# Shaping a minibinder against a bacterial hemerythrin-like protein

The starting design is a 70-residue minibinder that lays its third helix across the helices of a bacterial hemerythrin-like domain-containing protein.

Target sequence: MAISKELKAAVLSMTREEKDKLLVRLINKHKDLQEQLQFQLIEGGETVQERRDAIQNTIDRLYKLEPDSSGWLMMDMRKIHSMITYHVKITKDKYGEIELVLYLLNQCFEKQLPYVQKYTSKTDGIAEYIAKRTEAVLKKIPKLHEDIQFEFMEEANALLERVHTYAPATYARQLGLPKRIEVS

Starting design: MLRLTEEELEEGDREFKEFAKEHLPLVARYLAATGGSSISSLSSSTFAARLVFIEFDLFLRKKYPGRRRR

The two are predicted to dock like this:
Amino acid sequence: MAISKELKAAVLSMTREEKDKLLVRLINKHKDLQEQLQFQLIEGGETVQERRDAIQNTIDRLYKLEPDSSGWLMMDMRKIHSMITYHVKITKDKYGEIELVLYLLNQCFEKQLPYVQKYTSKTDGIAEYIAKRTEAVLKKIPKLHEDIQFEFMEEANALLERVHTYAPATYARQLGLPKRIEVS
Amino acid sequence: MLRLTEEELEEGDREFKEFAKEHLPLVARYLAATGGSSISSLSSSTFAARLVFIEFDLFLRKKYPGRRRR
């Protein structure tokens, strides 16, 4: 929620000392803000790749385990996606977001195919989930520079083929997902 | 939803210590961020803490395949 114009003006009129004290107090109170500032001011962006790699390793470990069901697999995927969202919140890593989401979804088909292969009442939830996550990540690709978009085309189109082939196909059709995308 | 017995908490602490041996760098970042040294001190407010929760769950599932999730 954006701050009111009155509140903004009041904050801008504070003395430097008042602003410094308030800022430190807010940083101490809000752990997400603290981590964001730690990343921006102390780490200098060098840890972005380490964070990406940590999430990717977690994805790899998840998919080495036999899931209890398609529903529980979906819940595990939601947890990792929440981790990706948090990573982006802290680092603003838009490239890594797309890379990790495409990896999460494509590796699900590669490593957990029996749980996403056929549409049934038991795969309905994960089928819808995957189709919606595919829609969301595809909407983010055109916002990148065209040279960067090109880097994602192979993985994005592999995902689209799988989404239209396996359990998510009905939801992919309902969402109007294309069969293929190109750099825009 | 379920209250944990003292025995379940002690089991959790033993398993977390074994997990920590395997994932020492991740756990060290989490502990530095929270000031804690046991599973009861875990926090969900940092990248490391969030990742530790996910990884610990995966560790337990690898060690005890076929167990129902809690």
């Amino acid at each position: 929620m954006a701050i009111s114009k009155e509140l903004k003006a009041a904050v801008l009129s504070m003395t430097r000392e008042e602003k410094d004290k308030l800022l430190v107090r807010l940083i101490n109170k809000h752990k997400d803000l603290q981590e964001q500032l730690q990343f921006q001011l102390i780490e200098g962006g060098e840890t972005v790749q380490e964070r990406r790699d940590a999430i990717q390793n977690t994805i790899d470990r998840l998919y080495k385990l036999e899931p209890d069901s398609s529903g529980w697999l979906m819940m595990d995927m939601r947890k990792i996606h929440s981790m990706i969202t948090y990573h982006v919140k802290i680092t603003k890593d838009k490239y890594g977001e797309i890379e990790l989401v495409l990896y999460l979804l494509n590796q699900c088909f590669e490593k957990q195919l029996p749980y996403v292969q056929k549409y049934t009442s038991k795969t309905d939830g994960i089928a819808e989930y995957i189709a919606k996550r595919t829609e969301a990540v595809l909407k983010k690709i055109p916002k990148l520079h065209e040279d960067i978009q090109f880097e994602f085309m192979e993985e994005a189109n592999a995902l689209l083929e799988r989404v239209h082939t396996y359990a998510p196909a009905t939801y992919a059709r309902q969402l109007g997902l294309p069969k293929r995308i190109e750099v825009s | 939803m379920l209250r944990l017995t003292e025995e379940e908490l002690e089991e959790g602490d033993r398993e977390f210590k074994e997990f920590a041996k395997e994932h020492l760098p991740l756990v060290a970042r989490y502990l530095a961020a929270t000031g804690g040294s046991s599973i009861s001190s875990l926090s969900s407010s940092t990248f490391a803490a969030r990742l530790v929760f996910i990884e610990f769950d995966l560790f337990l599932r690898k060690k005890y395949p076929g167990r129902r999730r809690r």

Binder Phe47 nestles among target Arg51, Ile55, Met83 and Tyr86, while binder Leu51, Ile54 and Leu58 continue a nonpolar stripe along the helix. Binder Glu55, Arg61 and Arg69 add salt bridges. All structures and binding outcomes here are computational estimates, and none has been measured. Each step compares a variant with the parent sequence, the best design so far.

## 1. Leu51 to Glu, Lys62 to Arg

Between the parent sequence and the variant with Leu51 to Glu and Lys62 to Arg, the better predicted binder is the parent, by far. Leu51 rests against target Ala54, Thr58 and Met83, where burying a charge is probably costly. The variant has no reliable modelled placement, so the effect of arginine near target Leu65 is unknown.

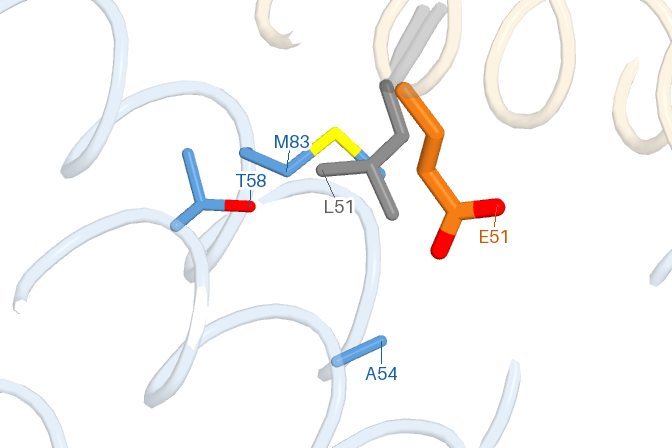
Leu51 to Glu, overlaid on the parent's pose near target Ala54, Thr58 and Met83, with the old side chain gray, the new one orange and target residues blue. In every panel, a dashed line is a polar contact in that particular model; the text goes by what most predictions agree on, which may be fewer bonds.

## 2. Thr46 to Tyr, Phe47 to Leu

With Thr46 to Tyr and Phe47 to Leu, the modelled complex seems far more loosely bound, with no dependable geometry. Thr46 only grazes target Glu35 and Tyr86, whereas Phe47 is well surrounded. Leucine may fill the ring's space poorly, though the bulky tyrosine could also contribute.

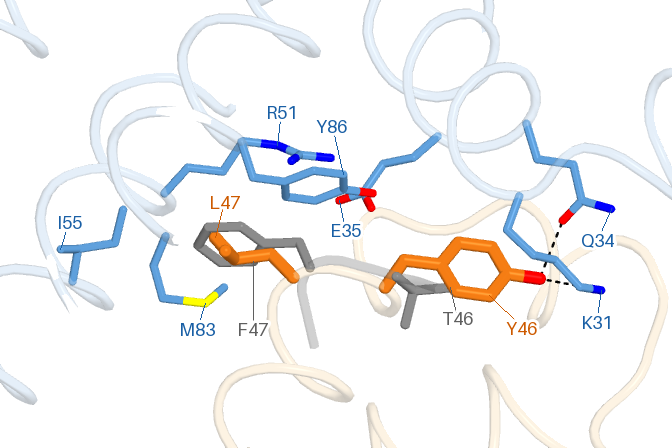
Thr46 to Tyr and Phe47 to Leu, with target Glu35, Ile55, Met83 and Tyr86.

## 3. Thr46 to Lys, Phe47 to Thr

With Thr46 to Lys and Phe47 to Thr, the predicted association deteriorates sharply, and no clear binding mode emerges. A small, polar threonine probably cannot span target Ile55, Met83 and Tyr86 as phenylalanine does. The lysine's share cannot be separated.

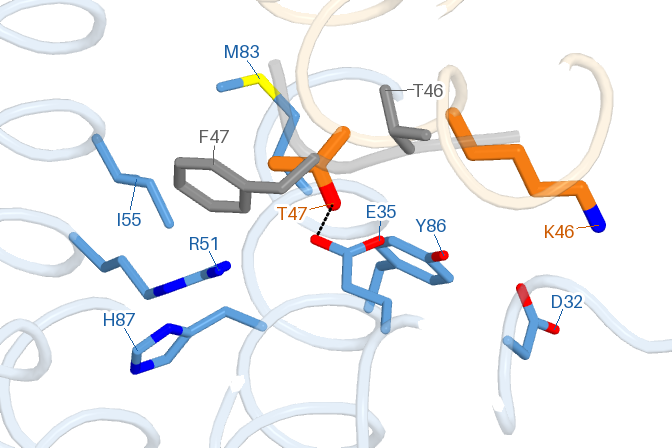
Thr46 to Lys and Phe47 to Thr, with target Glu35, Arg51, Met83 and Tyr86.

## 4. Phe47 to Gln, Leu58 to Trp

Against the variant with Phe47 to Gln and Leu58 to Trp, the parent sequence is predicted to bind much better. Glutamine brings a polar amide to a largely nonpolar site, and tryptophan may crowd target Arg61, Leu62 and Leu65. Either could explain why the variant cannot be placed reliably.

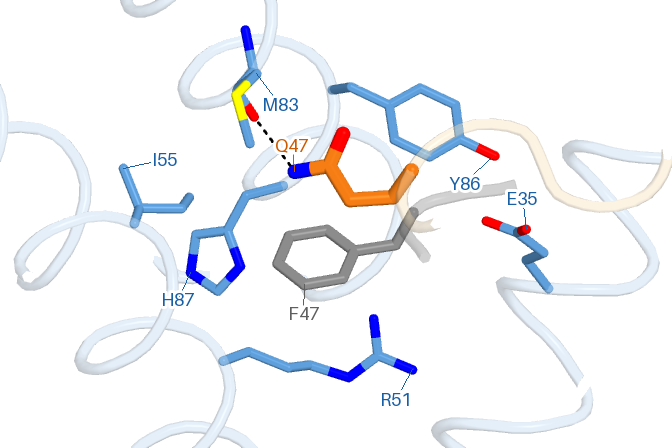
Phe47 to Gln, with target Arg51, Ile55, Met83 and Tyr86.

## 5. His23 to Glu, Arg29 to Glu

With His23 to Glu and Arg29 to Glu, the computed complex seems more loosely bound. His23 brushes target Arg61 and Arg29 brushes target Glu50, but neither glutamate holds a contact. Reversing the charge near Glu50 may hurt, despite gains elsewhere that include a hydrogen bond from binder Ser41 to that same residue.

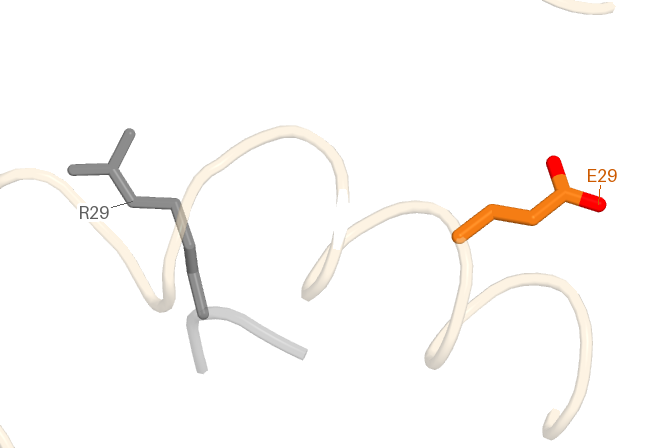
Arg29 to Glu, with the parent overlaid on the variant's pose and no target residue near enough to draw.

## 6. Arg50 to Ile, Leu58 to Arg

With Arg50 to Ile and Leu58 to Arg, association is predicted to weaken greatly, leaving the binder's position uncertain. Isoleucine may lack the reach that lets Arg50 lie against target Met83 and Tyr86. Arginine at 58 would also bring positive charge beside target Arg61 and the nonpolar Leu62 and Leu65.

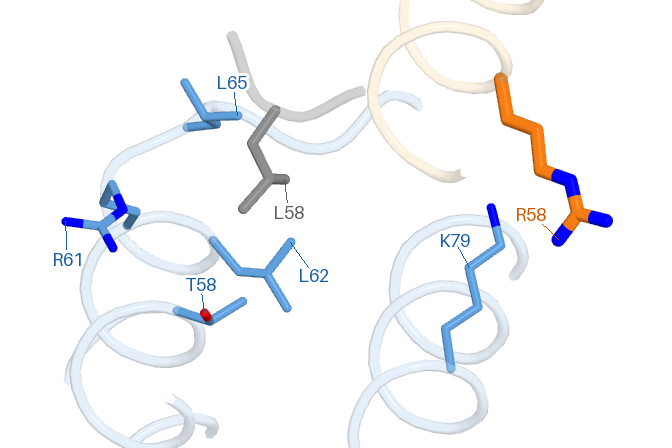
Leu58 to Arg, overlaid on the parent's pose near target Arg61, Leu62 and Leu65.

## 7. Arg50 to Tyr, Arg61 to Trp

Of the parent sequence and the variant with Arg50 to Tyr and Arg61 to Trp, the parent is by far the better predicted binder. Tryptophan cannot keep binder Arg61's salt bridge to target Asp76, and tyrosine may fit awkwardly against target Met83 and Tyr86. No trustworthy pose is available to distinguish these explanations.

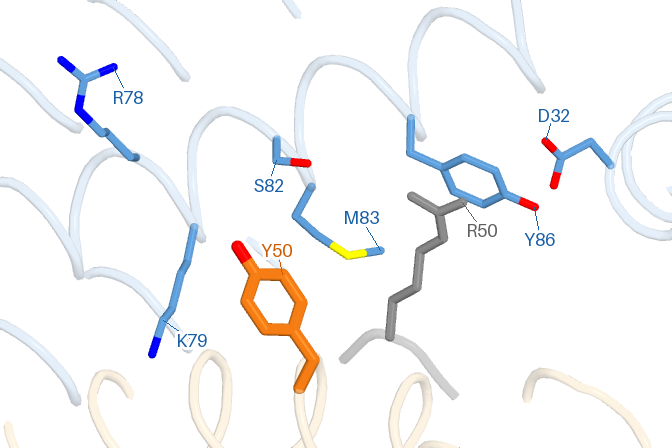
Arg50 to Tyr, overlaid on the parent's pose near target Ser82, Met83 and Tyr86.

## 8. Leu51 to Ser, Glu55 to Gln

With Leu51 to Ser and Glu55 to Gln, the modelled complex seems much looser and has no settled arrangement. Serine offers little surface to target Ala54 and Met83. Glutamine could still hydrogen-bond to target Thr58, but cannot form the salt bridge with target Arg61. Both losses plausibly matter.

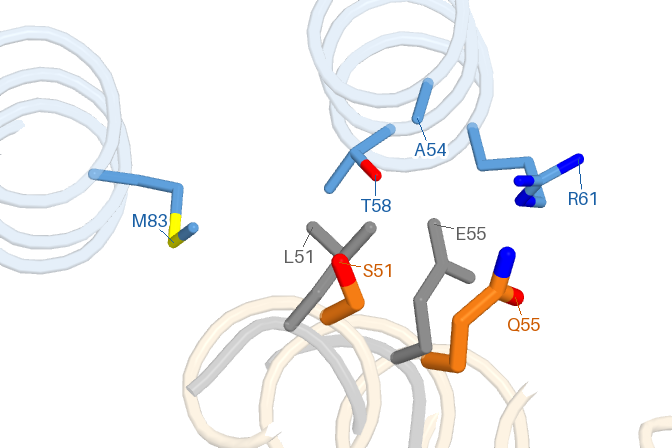
Leu51 to Ser and Glu55 to Gln, overlaid on the parent's pose near target Ala54, Thr58, Arg61 and Met83.

## 9. Phe47 to Leu, Arg50 to Met

With Phe47 to Leu and Arg50 to Met, the computed association deteriorates severely, with no convincing placement. Both original residues press against target Met83 and Tyr86. Leucine at 47 is shared with step 2, suggesting, without isolating the cause, that hydrophobicity alone cannot replace the ring.

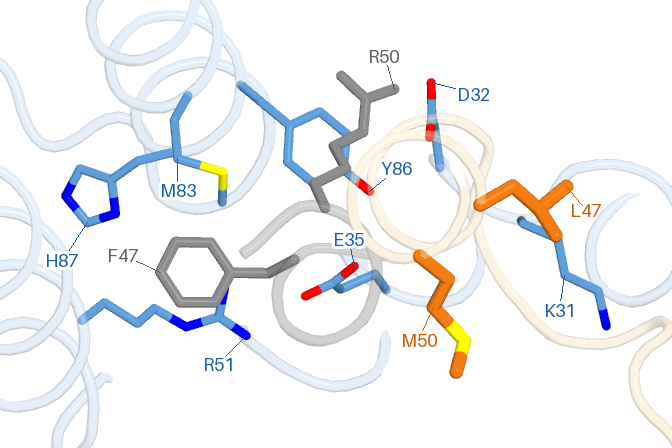
Phe47 to Leu and Arg50 to Met, overlaid on the parent's pose near target Arg51, Met83 and Tyr86.

## 10. Glu55 to Asp, Leu58 to Ser

Compared with the variant carrying Glu55 to Asp and Leu58 to Ser, the parent sequence is expected to bind far better. The variant's contacts are unresolved. Aspartate keeps the charge but may fall short of target Thr58 and Arg61, while serine probably leaves target Leu62 and Leu65 uncovered.

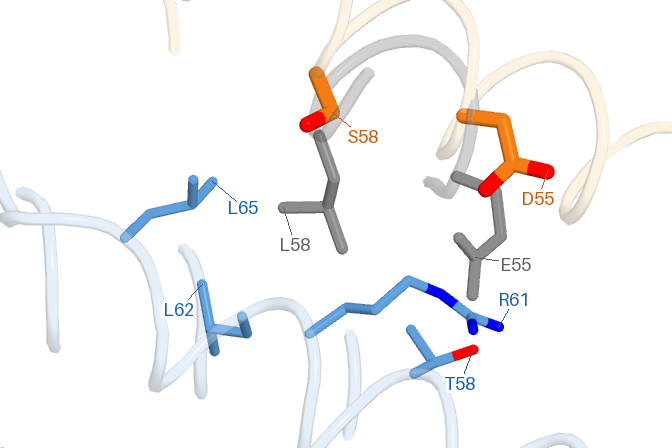
Glu55 to Asp and Leu58 to Ser, overlaid on the parent's pose near target Thr58, Arg61, Leu62 and Leu65.

## 11. Ala49 to Gly, Leu58 to Ile

With Ala49 to Gly and Leu58 to Ile, the modelled complex seems more tightly bound. Isoleucine preserves leucine's packing against target Arg61, Leu62 and Leu65, and position 49 has no lasting contact before or after. Binder Thr46 settles against target Glu35, but losses include the backbone hydrogen bond from Phe47 to that residue. The contacts do not clearly explain the gain. Both mutations enter the parent sequence.

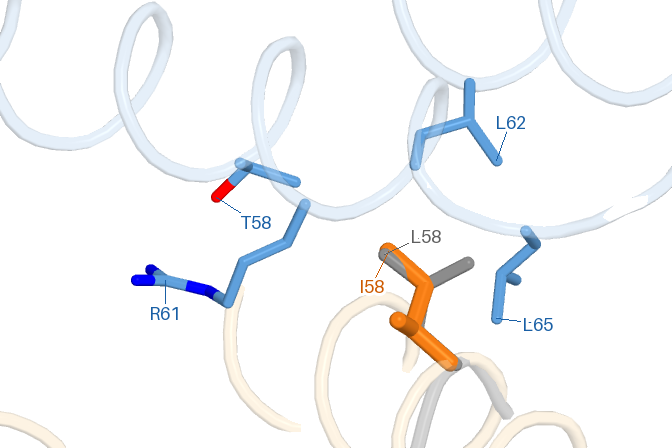
Leu58 to Ile, with target Thr58, Arg61, Leu62 and Leu65.

## 12. Phe47 to Arg, Glu55 to Asp

With Phe47 to Arg and Glu55 to Asp, the predicted association falls off steeply, and the pose becomes unreliable. Arginine would put a charge against target Ile55 and Met83, and aspartate may again be too short for target Thr58 and Arg61.

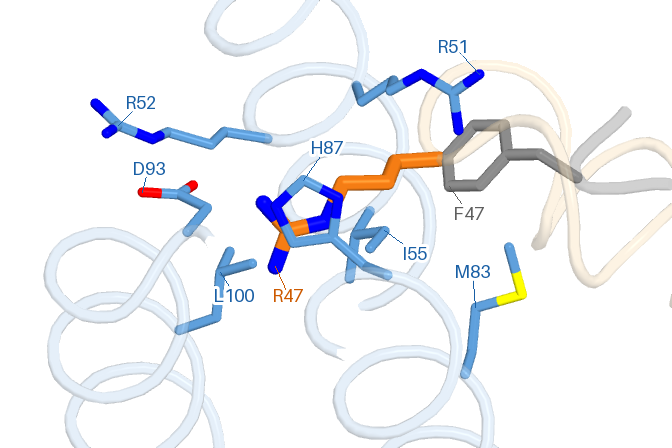
Phe47 to Arg, overlaid on the parent's pose near target Arg51, Ile55, Met83 and His87.

## 13. Phe19 to Tyr, Arg68 to Lys

Between the parent sequence and the variant with Phe19 to Tyr and Arg68 to Lys, the better predicted binder is the variant, by a wide margin. Tyr19 just reaches target Arg61, where phenylalanine has no steady contact. Lys68 gives up arginine's packing against target Asp68 and its salt bridge to Asp76.

The benefit may be indirect: binder Leu26 now meets target Glu50, and Phe47 adds target His87 and regains its backbone bond to Glu35. Binder Arg70 also leaves the like-charged target Lys79, though binder Thr46 and Leu51 lose some packing. Neither mutation can be credited alone, and both are carried forward.

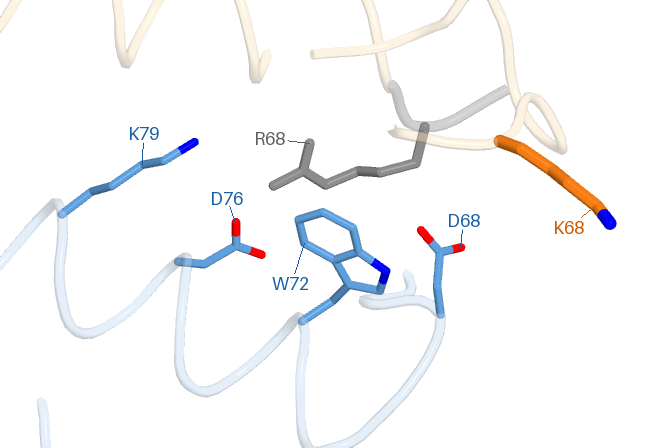
Arg68 to Lys, with target Asp68, Trp72, Asp76 and Lys79.

## 14. Thr46 to Ser, Phe56 to Leu

With Thr46 to Ser and Phe56 to Leu, the computed complex seems about as tightly bound. Serine sits more firmly against target Glu35, perhaps offsetting the loss of binder Phe47's backbone bond there. Position 56 makes no steady target contact either way. The parent sequence stays.

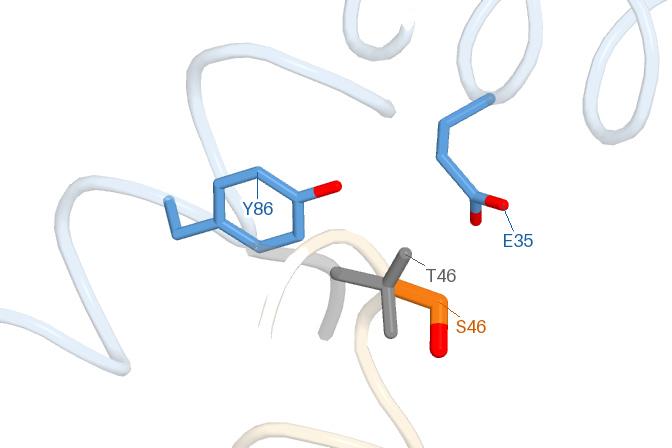
Thr46 to Ser, with target Glu35 and Tyr86.

## 15. Ala48 to Leu, Arg61 to Lys

With Ala48 to Leu and Arg61 to Lys, the modelled association deteriorates. Leu48 gains only a glancing contact with target Glu35, and lysine retains the contacts with target Leu65 and Asp76. The cost may lie with binder Arg69, which loses a hydrogen bond to the backbone of target Pro67 and approaches the positive target Lys79.

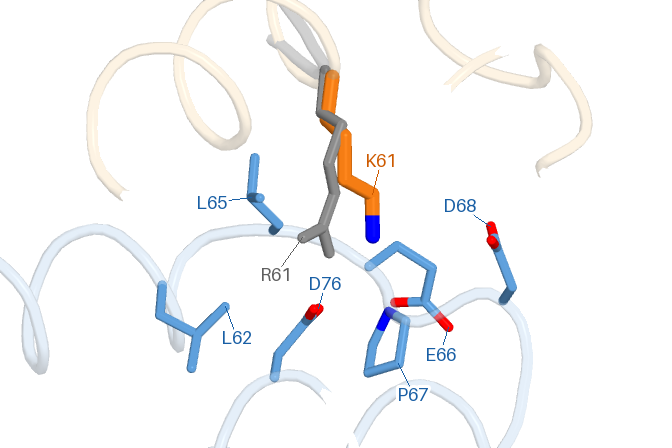
Binder Arg61 to Lys, with target Leu65, Pro67, Asp68 and Asp76.

## 16. Leu24 to Asp, Ala48 to Asn

Against the variant with Leu24 to Asp and Ala48 to Asn, the parent sequence is the better predicted binder. Asp24 turns a faint contact with target Arg61 into a salt bridge, and Asn48 adds hydrogen bonds to target Glu35. These and other gains may be outweighed by losses: binder Leu26 leaves target Glu50, Phe47 leaves target Arg51, and Ser45 loses its backbone bond to target Tyr86.

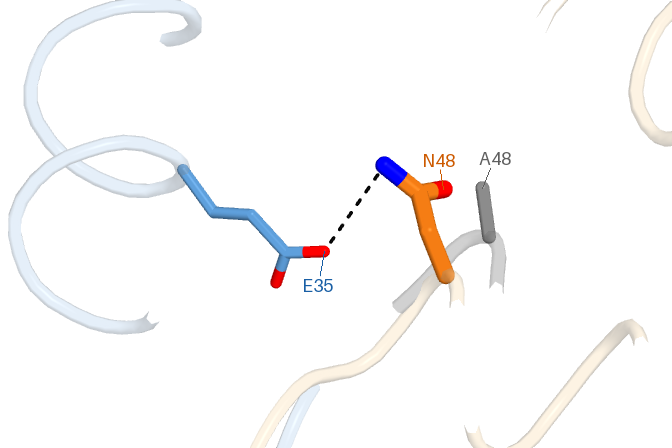
Ala48 to Asn, with target Glu35.

## 17. Thr46 to Glu, Lys62 to Val

With Thr46 to Glu and Lys62 to Val, the predicted complex seems about as tight as before. Glu46 lies against target Lys31 and Glu35, where repulsion from the latter may cancel the added contacts. Valine, like lysine, only skims target Leu65. Neither mutation is kept.

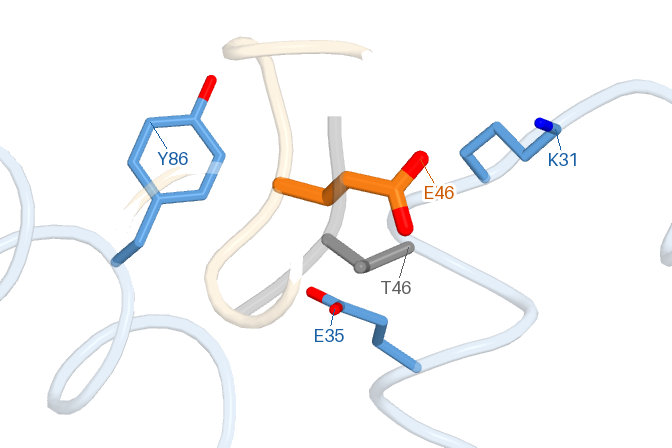
Thr46 to Glu, with target Lys31, Glu35 and Tyr86.

## What this target wants from a binder

The best design combines Phe19 to Tyr, Ala49 to Gly, Leu58 to Ile and Arg68 to Lys, and is predicted to bind far better than the start.

Final design: MLRLTEEELEEGDREFKEYAKEHLPLVARYLAATGGSSISSLSSSTFAGRLVFIEFDIFLRKKYPGRKRR

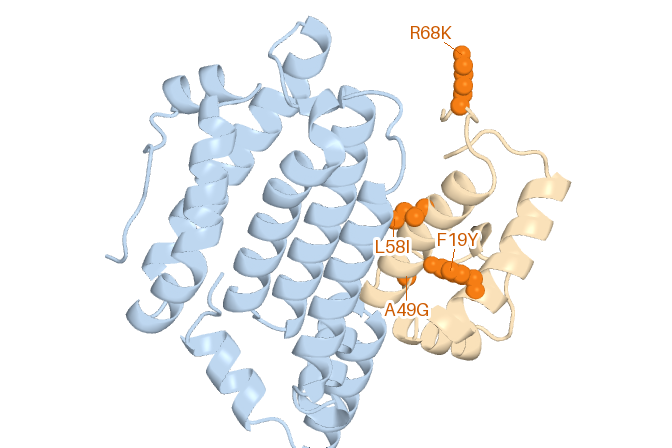
The final complex, with the target pale blue, the binder pale orange and side chains that differ from the start as orange spheres.

Because mutations come in pairs, preferences at single positions remain inferences. The predictions favor phenylalanine at binder position 47, among target Arg51, Ile55, Met83, Tyr86 and His87. They favor aliphatic residues along the same helix face: Leu51 and Ile54 against target Met83, and isoleucine or leucine at 58 against target Leu62 and Leu65.

Around this core, they favor long charged side chains. Binder Glu55 pairs with target Arg61, binder Arg29 with target Glu50, and binder Arg61 and Arg69 with target Asp76, while binder Arg50 lies along target Tyr86. Binder positions 46, 56 and 62 appear more tolerant.

The predictions argue against replacing Phe47, putting polar or charged residues at 51 or 58, greatly enlarging 58, and shortening or neutralizing Glu55. They also caution against adding polar contacts at the rim when established ones are lost in exchange.